Edits to a minibinder against a Halalkalicoccus protein

The target is a halobacterial output domain-containing protein from Halalkalicoccus.

Target sequence: MYQGDSNTRRAGAFPQQAVVDDGEYPDLHIEDDLLDSADEITYHKGKRVYRLEYDSEVDTPSVAVVAAIAAMTRTDPMDLDPLHSVIDTSAFDDLFTATDHKRWGRVVFRFSGFEIMASSHGVIEVNPR

Starting binder sequence: MKKEIKAAKREAKLLAGILPPEDAKKFKKVYKELKKAEKEDPEVQEKALKEFRKLLKKYRKKR

Predicted starting complex, target first:
């Protein structure tokens, strides 16, 4: 569900459109404090993906991906097929960490049946379809 | 100590979902020991934390 802040909820909450917003793609909570820098994943209707924003100076991309998928599948990270089976996690983490803006870009891959995009600016996007 | 064991549990759980199956299995085992130790005396907790740190150090050397 949209976590509205205390401002005047946008006029008419969300515009009623062809978007399915009856709870089919609710915002998700990340359990067990798996990430230090984020605890929610929001559904973005325009791009039709779940979006996780995290602090890449605090959490690694590998941790962010696993936390996101665990939340989406309601599965304990320990019960997932390991992320390393689809991407070199050391290389993945090194690509996006320890630099301000020297390494920029994105990686797209499939994991646990989802298409995932990870960007160098602390964004993970997951296509739920 | 409670804060440290909670953090170690969290990291072990995550690494089990990240690392190759052989290593993931070891972190799953340590996670279970940490979870068990969380309700025990500080001495038992420290023992479980030492096992976690030992495993983490061994893995990082392999890279």
């Amino acid at each position: 569900m949209y976590q509205g802040d205390s401002n005047t909820r946008r006029a008419g909450a969300f515009p009623q459109q062809a978007v399915v917003d009856d709870g089919e793609y609710p915002d998700l909570h990340i359990e067990d404090d798996l990430l230090d820098s984020a605890d929610e994943i929001t559904y973005h209707k325009g791009k039709r993906v779940y979006r996780l924003e995290y602090d890449s100076e605090v959490d690694t991309p590998s941790v962010a991906v696993v936390a996101a998928i665990a939340a989406m599948t309601r599965t304990d990270p320990m019960d997932l097929d390991p992320l390393h089976s689809v991407i070199d996690t050391s290389a993945f983490d090194d690509l996006f960490t320890a630099t301000d803006h020297k390494r920029w870009g994105r990686v797209v891959f499939r994991f646990s049946g989802f298409e995932i995009m990870a960007s160098s600016h602390g964004v993970i996007e997951v296509n739920p379809r | 100590m409670k804060k440290e064991i909670k953090a170690a549990k969290r990291e072990a759980k995550l690494l089990a979902g990240i690392l190759p199956p052989e290593d993931a299995k070891k972190f799953k085992k340590v996670y279970k020991e940490l979870k068990k130790a969380e309700k025990e005396d500080p001495e038992v907790q420290e023992k479980a934390l030492k096992e976690f740190r030992k495993l983490l150090k061994k893995y990082r050397k392999k890279r």

Every structure and every effect on binding described here is a computed prediction, not a measurement.

Round 1 applies p.Ile18Val and p.Ala24Ser to the starting binder. Ile18, in helix 1, rests against target Ser62, Val63, Val66 and Thr89 and forms a backbone hydrogen bond with target His84; Ala24, in helix 2, has no stable contact. Through these edits, predicted affinity rises, and the variant becomes the template for further editing. Val18 keeps the same contacts with one carbon fewer, while Ser24 grazes target Pro82. These small differences do not show which edit helps.

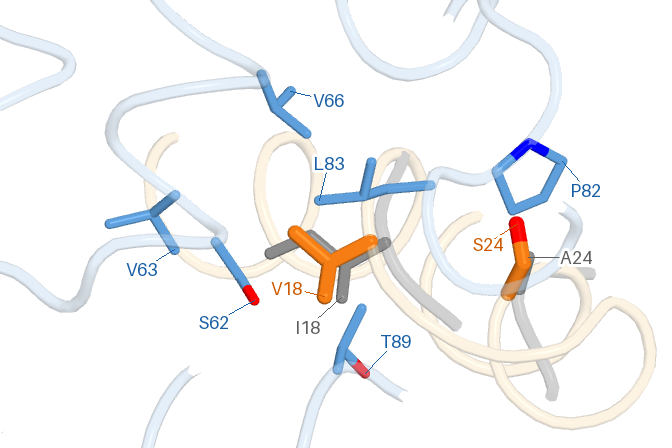
p.Ile18Val and p.Ala24Ser near target Ser62, Val63, Val66, Pro82 and Thr89, with old side chains gray, new ones orange and target residues blue. The close-ups each come from a single predicted structure, whose polar contacts are dashed; the text goes by what most predictions agree on, which may be fewer bonds.

Round 2 introduces p.Ala16Gly and p.Val18Phe, both in helix 1. Ala16 touches target Met78, and Val18 fills the pocket around target Val63 and Val66. In the prediction, this mutant looks like a large step backward, and the template stands. No reliable binding arrangement emerges. Phenylalanine may be too large for the pocket, while glycine removes a methyl contact and may loosen the helix.

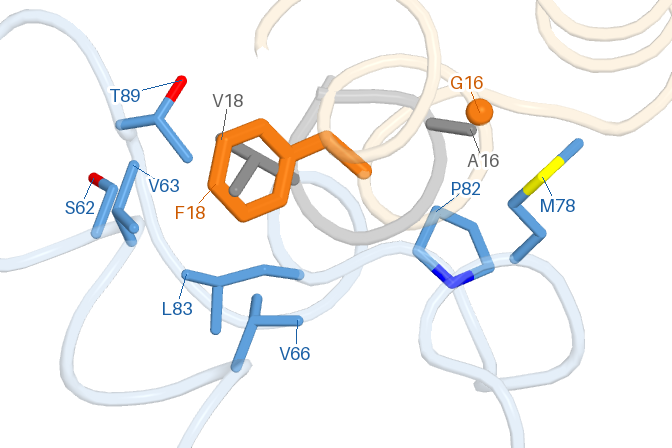
p.Val18Phe and p.Ala16Gly with target Val63, Val66, Met78 and Thr89.

Round 3 tests p.Gly17Ala and p.Arg63Gln. Gly17, in helix 1, hydrogen-bonds to target Leu83 through the two backbones, and the binder's terminal Arg63 forms a salt bridge with target Asp94. If these edits are made, predicted binding goes down sharply, so neither is kept. Ala17 retains its backbone bond and touches target Val66 and Pro77, but neighbouring Val18 loses target Val66 and His84, gaining a backbone hydrogen bond to target Thr89. Gln63 finds no lasting partner. The added methyl probably displaces the helix end, although the lost charge may also matter.

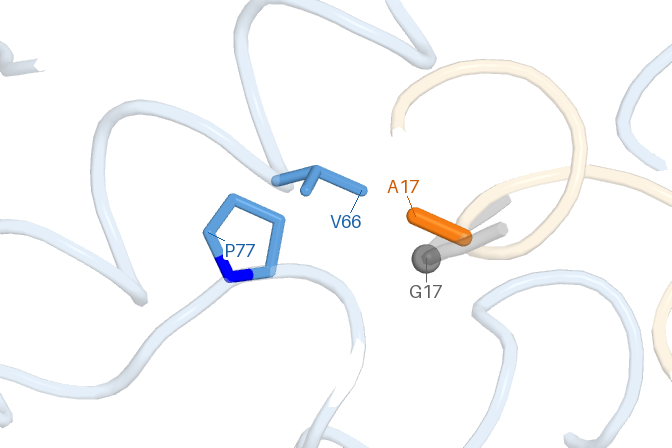
p.Gly17Ala with target Val66 and Pro77.

Round 4 combines p.Val18Leu and p.Pro20Phe. Val18 sits against target Ser62, Val63, Val66 and Thr89, and Pro20, in the following loop, leans on target His84. Predicted binding after these edits deteriorates severely, and both are dropped. The complex cannot be modelled with confidence. Leucine branches farther from the backbone than valine or isoleucine and may fit poorly, while replacing proline may relax the loop.

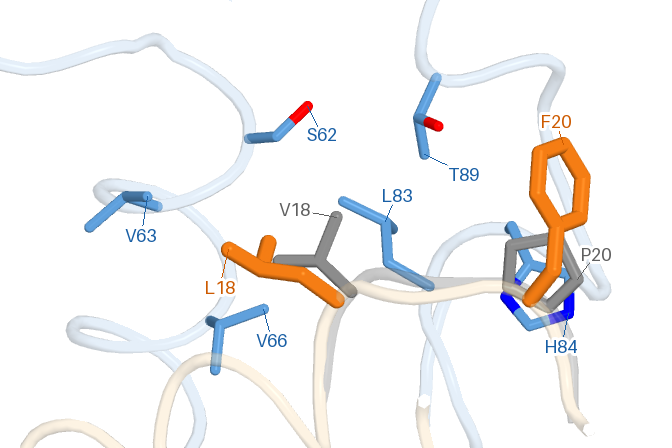
p.Val18Leu and p.Pro20Phe with target Val63, Val66, His84 and Thr89.

Round 5 makes p.Ala16Lys and p.Lys28Met. Both original residues touch target Met78, and Lys28, in helix 2, also hydrogen-bonds to its backbone. With these edits, the binder may well bind far less avidly, according to the prediction, and the template is retained. No dependable placement is found. Methionine cannot reproduce the lysine's hydrogen bond, and a long charged side chain at position 16 may crowd target Met78.

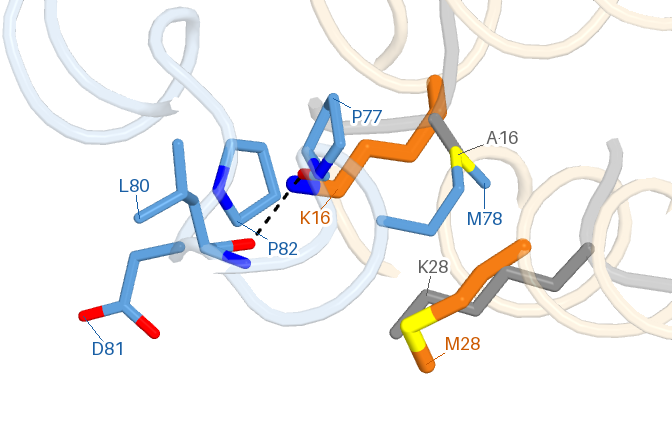
p.Ala16Lys and p.Lys28Met with target Pro77, Met78, Asp81 and Pro82.

Round 6 pairs p.Leu14Ile with p.Ala16Gln. Leu14, in helix 1, lies against target Leu34 and Val63, and Ala16 against target Met78. In this variant, the computed association is much weaker than in the template, which stays. The binder's position becomes uncertain. Isoleucine may be the wrong shape despite its similar hydrophobicity, or glutamine may be too large and polar beside the methionine.

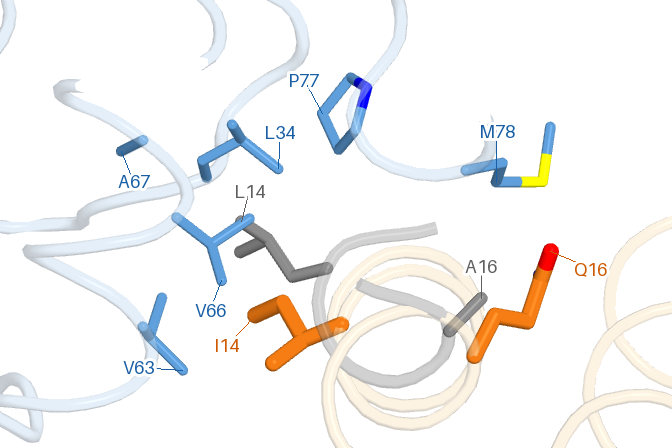
p.Leu14Ile and p.Ala16Gln with target Leu34, Val63 and Met78.

Round 7 introduces p.Gly17Arg and p.Leu19Tyr. Gly17 makes the backbone bond to target Leu83, and the loop residue Leu19 only brushes target Pro82 and His84. Through these edits, predicted affinity falls steeply, and they are discarded. The model yields no trustworthy complex. Since even alanine at position 17 is accompanied by rearranged contacts, arginine probably has no room; the tyrosine may add to the crowding.

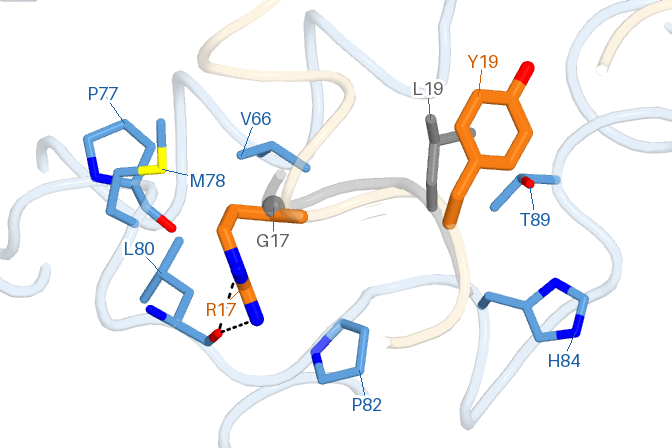
p.Gly17Arg and p.Leu19Tyr with target Val66, Pro77, Pro82 and His84.

Round 8 tests p.Lys13Arg and p.Val18Ile. Lys13, in helix 1, forms salt bridges with target Asp32 and Asp76 and lies along target Pro77 and Met78; Val18 occupies its pocket by target Val63. Computationally, the mutant looks like a wash, so the template is unchanged. Arg13 keeps target Asp76 and Met78 and exchanges Asp32 for target Glu31, while binder Arg10 gains a hydrogen bond to the backbone of target Leu34. Ile18 reproduces the valine's contacts. This acidic patch appears to accept either positive side chain.

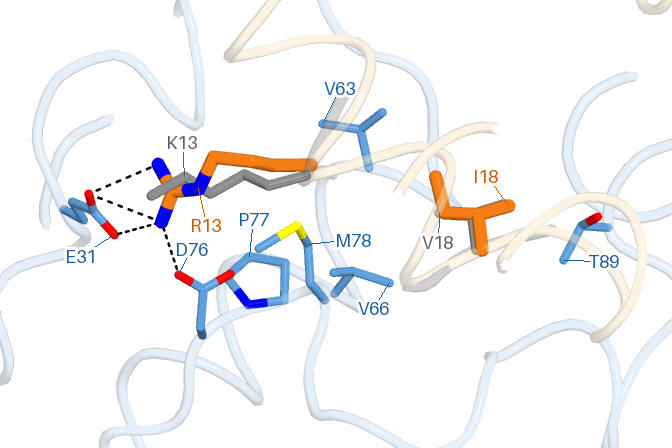
p.Val18Ile and p.Lys13Arg with target Glu31, Val63, Val66, Asp76 and Met78.

Round 9 makes p.Arg10Lys and p.Lys13Glu. Arg10, in helix 1, touches target Asp33 and hydrogen-bonds to its backbone, while Lys13 bridges target Asp32 and Asp76. If both edits are made, predicted binding goes down drastically, and neither is carried forward. No credible docking results. A glutamate facing two aspartates is likely to be repelled, though the shorter reach of Lys10 could contribute.

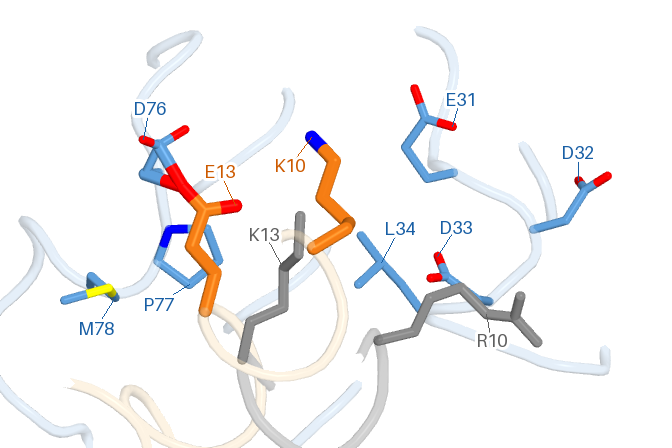
p.Lys13Glu and p.Arg10Lys with target Asp32, Asp33 and Asp76.

Round 10 combines p.Leu14Val and p.Gly17Ala. Leu14 spans target Leu34 and Val63, and Gly17 meets the backbone of target Leu83. Modelled binding after these edits deteriorates greatly, leaving the template in place. Val14 reaches only target Val63. Ala17 again touches target Val66 and Pro77, and Val18 again trades its backbone bond to target His84 for one to Thr89, this time losing its packing against both Val66 and Thr89. The repeated shift suggests that the methyl at position 17 disturbs the fit.

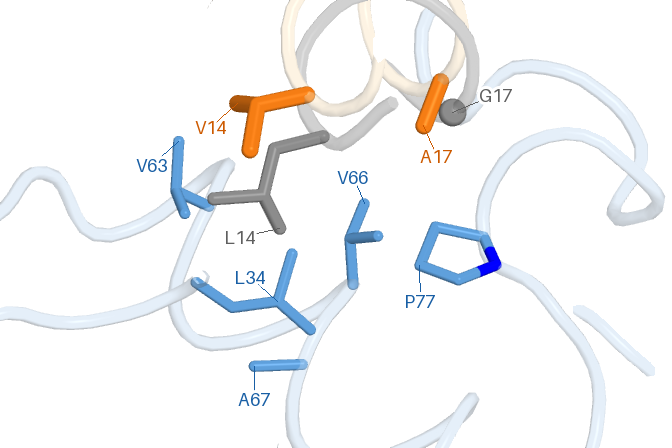
p.Gly17Ala and p.Leu14Val with target Leu34, Val63, Val66 and Pro77.

Round 11 applies p.Lys28Tyr and p.Arg63His. Lys28 touches target Met78 and bonds to its backbone, and Arg63 pairs with target Asp94. With these edits, the binder is expected to bind much less avidly, and they are set aside. Its placement is unresolved. Both edits exchange a flexible cation for a largely uncharged ring, plausibly removing two polar anchors.

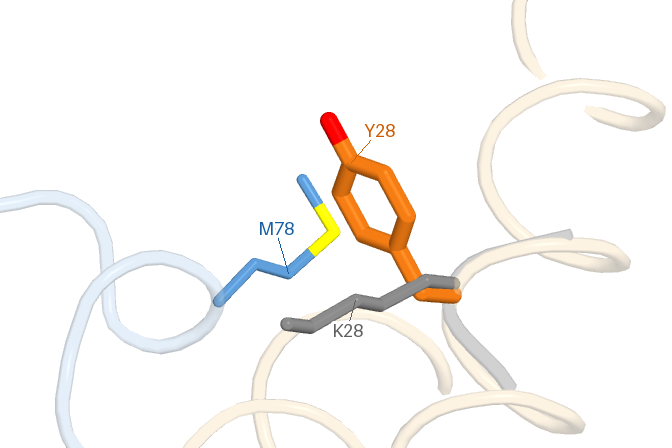
p.Lys28Tyr beside target Met78, with the variant laid onto the earlier design's pose.

Round 12 introduces p.Tyr31Met and p.Arg63Gln. Tyr31, in helix 2, rests on target Met78, and Arg63 makes the salt bridge to target Asp94. In this variant, the predicted association is weaker than in the template, which is kept. Met31 still touches target Met78, but binder Lys13 no longer does, and Gln63 hydrogen-bonds to target Ser90 instead. Either looser packing or the lost charge could explain the decline. The larger loss in round 3, which shares p.Arg63Gln, further implicates p.Gly17Ala.

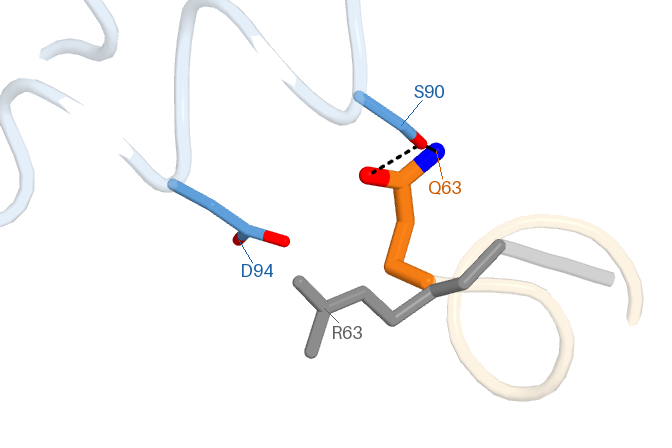
p.Arg63Gln with target Ser90 and Asp94.

Round 13 tests p.Val18Ile and p.Glu40Gly. Val18 contacts target Ser62, Val63, Val66 and Thr89, whereas the loop residue Glu40 has no consistent partner. Through these edits, predicted affinity holds steady, and the template remains. Ile18 preserves every contact, and Gly40 makes none. Together with round 8, this suggests that valine and isoleucine suit the pocket about equally, so the gain in round 1 cannot simply be assigned to valine.

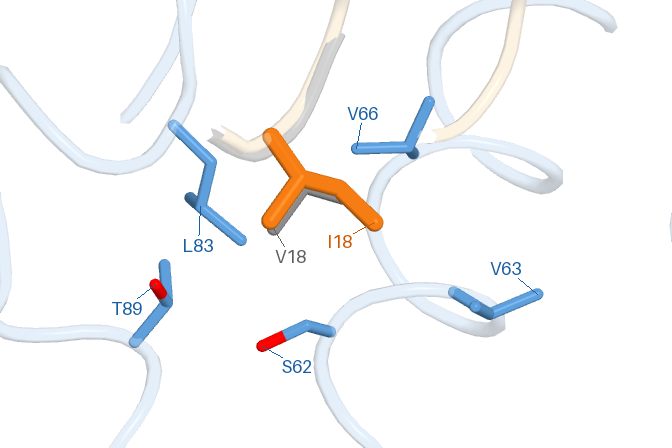
p.Val18Ile with target Ser62, Val63, Val66 and Thr89.

Round 14 pairs p.Leu19Met with p.Arg63Trp. Leu19 skims target Pro82 and His84, and Arg63 engages target Asp94. As modelled, the mutant looks like a step backward and is not adopted. Met19 makes the same slight contacts, while Trp63 has no stable hold on the target. The missing salt bridge is the likelier cause, although it is not tested alone.

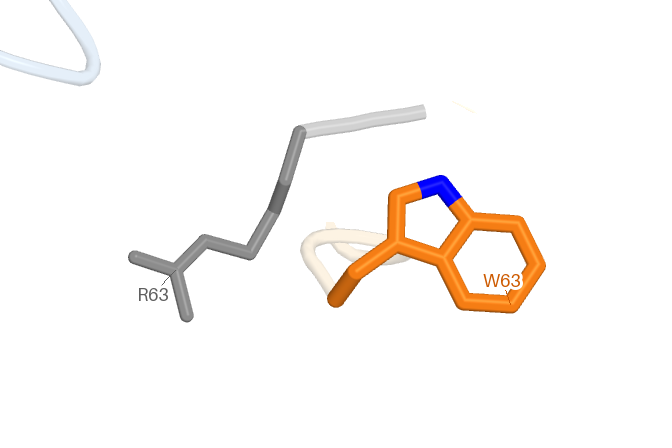
p.Arg63Trp, with the old binder laid onto the new pose and no target residue close enough to draw.

Round 15 makes p.Val18Thr and p.Tyr31Ser. Val18 nestles against target Val63 and Val66, and Tyr31 covers target Met78. If these edits are made, predicted binding goes down heavily, so the template stands. No well-defined complex is obtained. Threonine resembles valine in shape but brings a hydroxyl to a partly hydrophobic pocket, and serine is probably too short to reach the methionine.

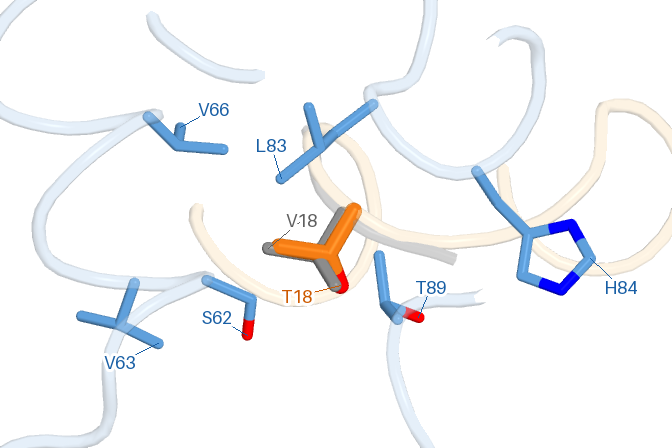
p.Val18Thr with target Ser62, Val63, Val66 and Thr89.

Round 16 applies p.Leu19Ala and p.Lys50Arg. Leu19 lightly touches target Pro82 and His84, and Lys50, in helix 3, has no steady contact. Predicted binding after these edits improves greatly, and the variant becomes the new template. Ala19 remains marginal and Arg50 stays off the interface, but binder Arg63 gains a salt bridge with target Asp93 and hydrogen bonds to the side chain and backbone of target Thr89. The effect seems indirect: a smaller residue 19 may let the binder's tail settle closer, but the contribution of Arg50 cannot be separated.

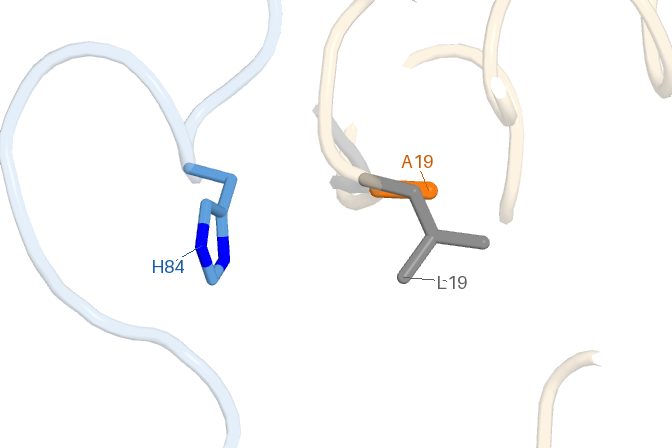
p.Leu19Ala beside target His84.

Round 17 introduces p.Ala16Pro and p.Ala19Arg. Ala16 touches target Met78, and Ala19 grazes target Pro82 and His84. With these edits, the binder may well bind far less avidly in the model, and both are rejected. Pro16 retains target Met78, and Arg19 lies against target His84. Elsewhere in the binder, Lys13 switches from target Asp32 to Glu31, Leu14 gains target Pro77, Pro20 loses target His84, and Lys28 loses its hydrogen bond to target Met78. Proline may distort helix 1, and arginine may push the loop aside.

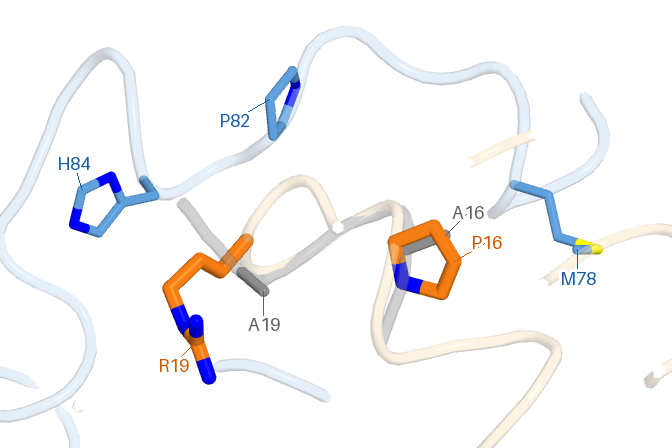
p.Ala16Pro and p.Ala19Arg with target Met78, Pro82 and His84.

Round 18 tests p.Lys58Glu and p.Lys61Ala, at two helix 3 positions without stable target contacts. In this variant, the predicted association is about as strong as in the template, which is retained. Neither new residue engages the target, which probably explains why the change in charge matters so little.

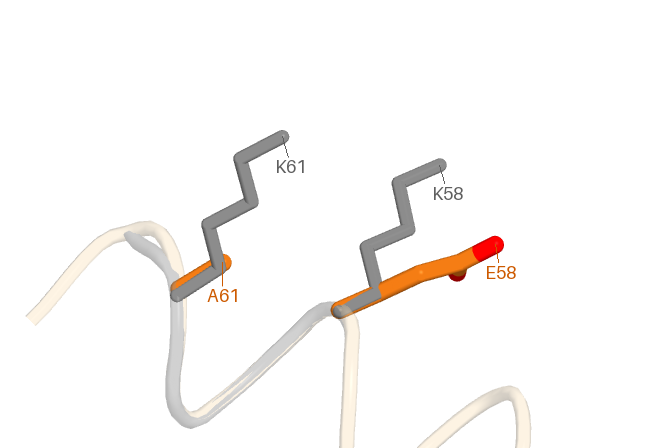
p.Lys58Glu and p.Lys61Ala, with no target residue close enough to draw.

The best design overall comes from round 16 and carries p.Ile18Val, p.Leu19Ala, p.Ala24Ser and p.Lys50Arg. Its interface is modelled with confidence, and it is predicted to bind far better than the starting binder.

Final binder sequence: MKKEIKAAKREAKLLAGVAPPEDSKKFKKVYKELKKAEKEDPEVQEKALREFRKLLKKYRKKR

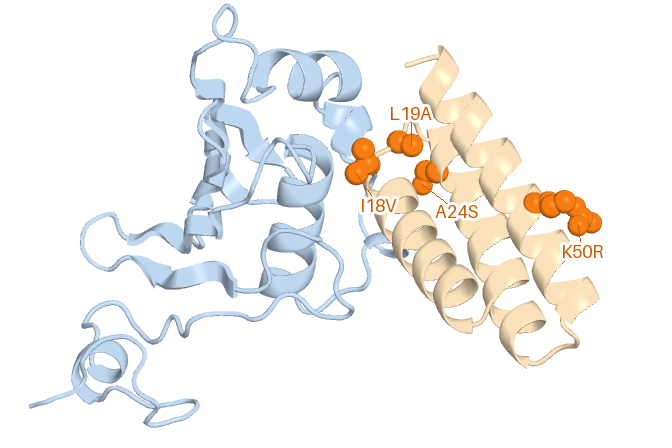
The whole final complex, with the target pale blue, the binder pale orange and side chains that differ from the start as orange spheres.

The predictions favor a binder that seats the end of helix 1 closely against the target. This calls for glycine at position 17, bonded to the backbone of target Leu83, valine or isoleucine at 18 against target Val63 and Val66, and leucine at 14 spanning target Leu34 and Val63. In the adjoining loop, they favor a small residue at 19 and proline at 20 beside target His84. Binder Ala16, Lys28 and Tyr31 surround target Met78, with the lysine supplying a hydrogen bond. Positive side chains suit the acidic edges: Arg10 at target Asp33, lysine or arginine at 13 by target Asp76, and Arg63 at target Thr89, Ser90 and Asp93.

The predictions disfavor any side chain tried at 17; phenylalanine, leucine or threonine at 18; a negative charge at 13; replacement of Leu14 or Ala16; and loss of the positive charge at 28 or 63. Because every round changes two residues, these preferences are inferences, best supported where the same pattern recurs.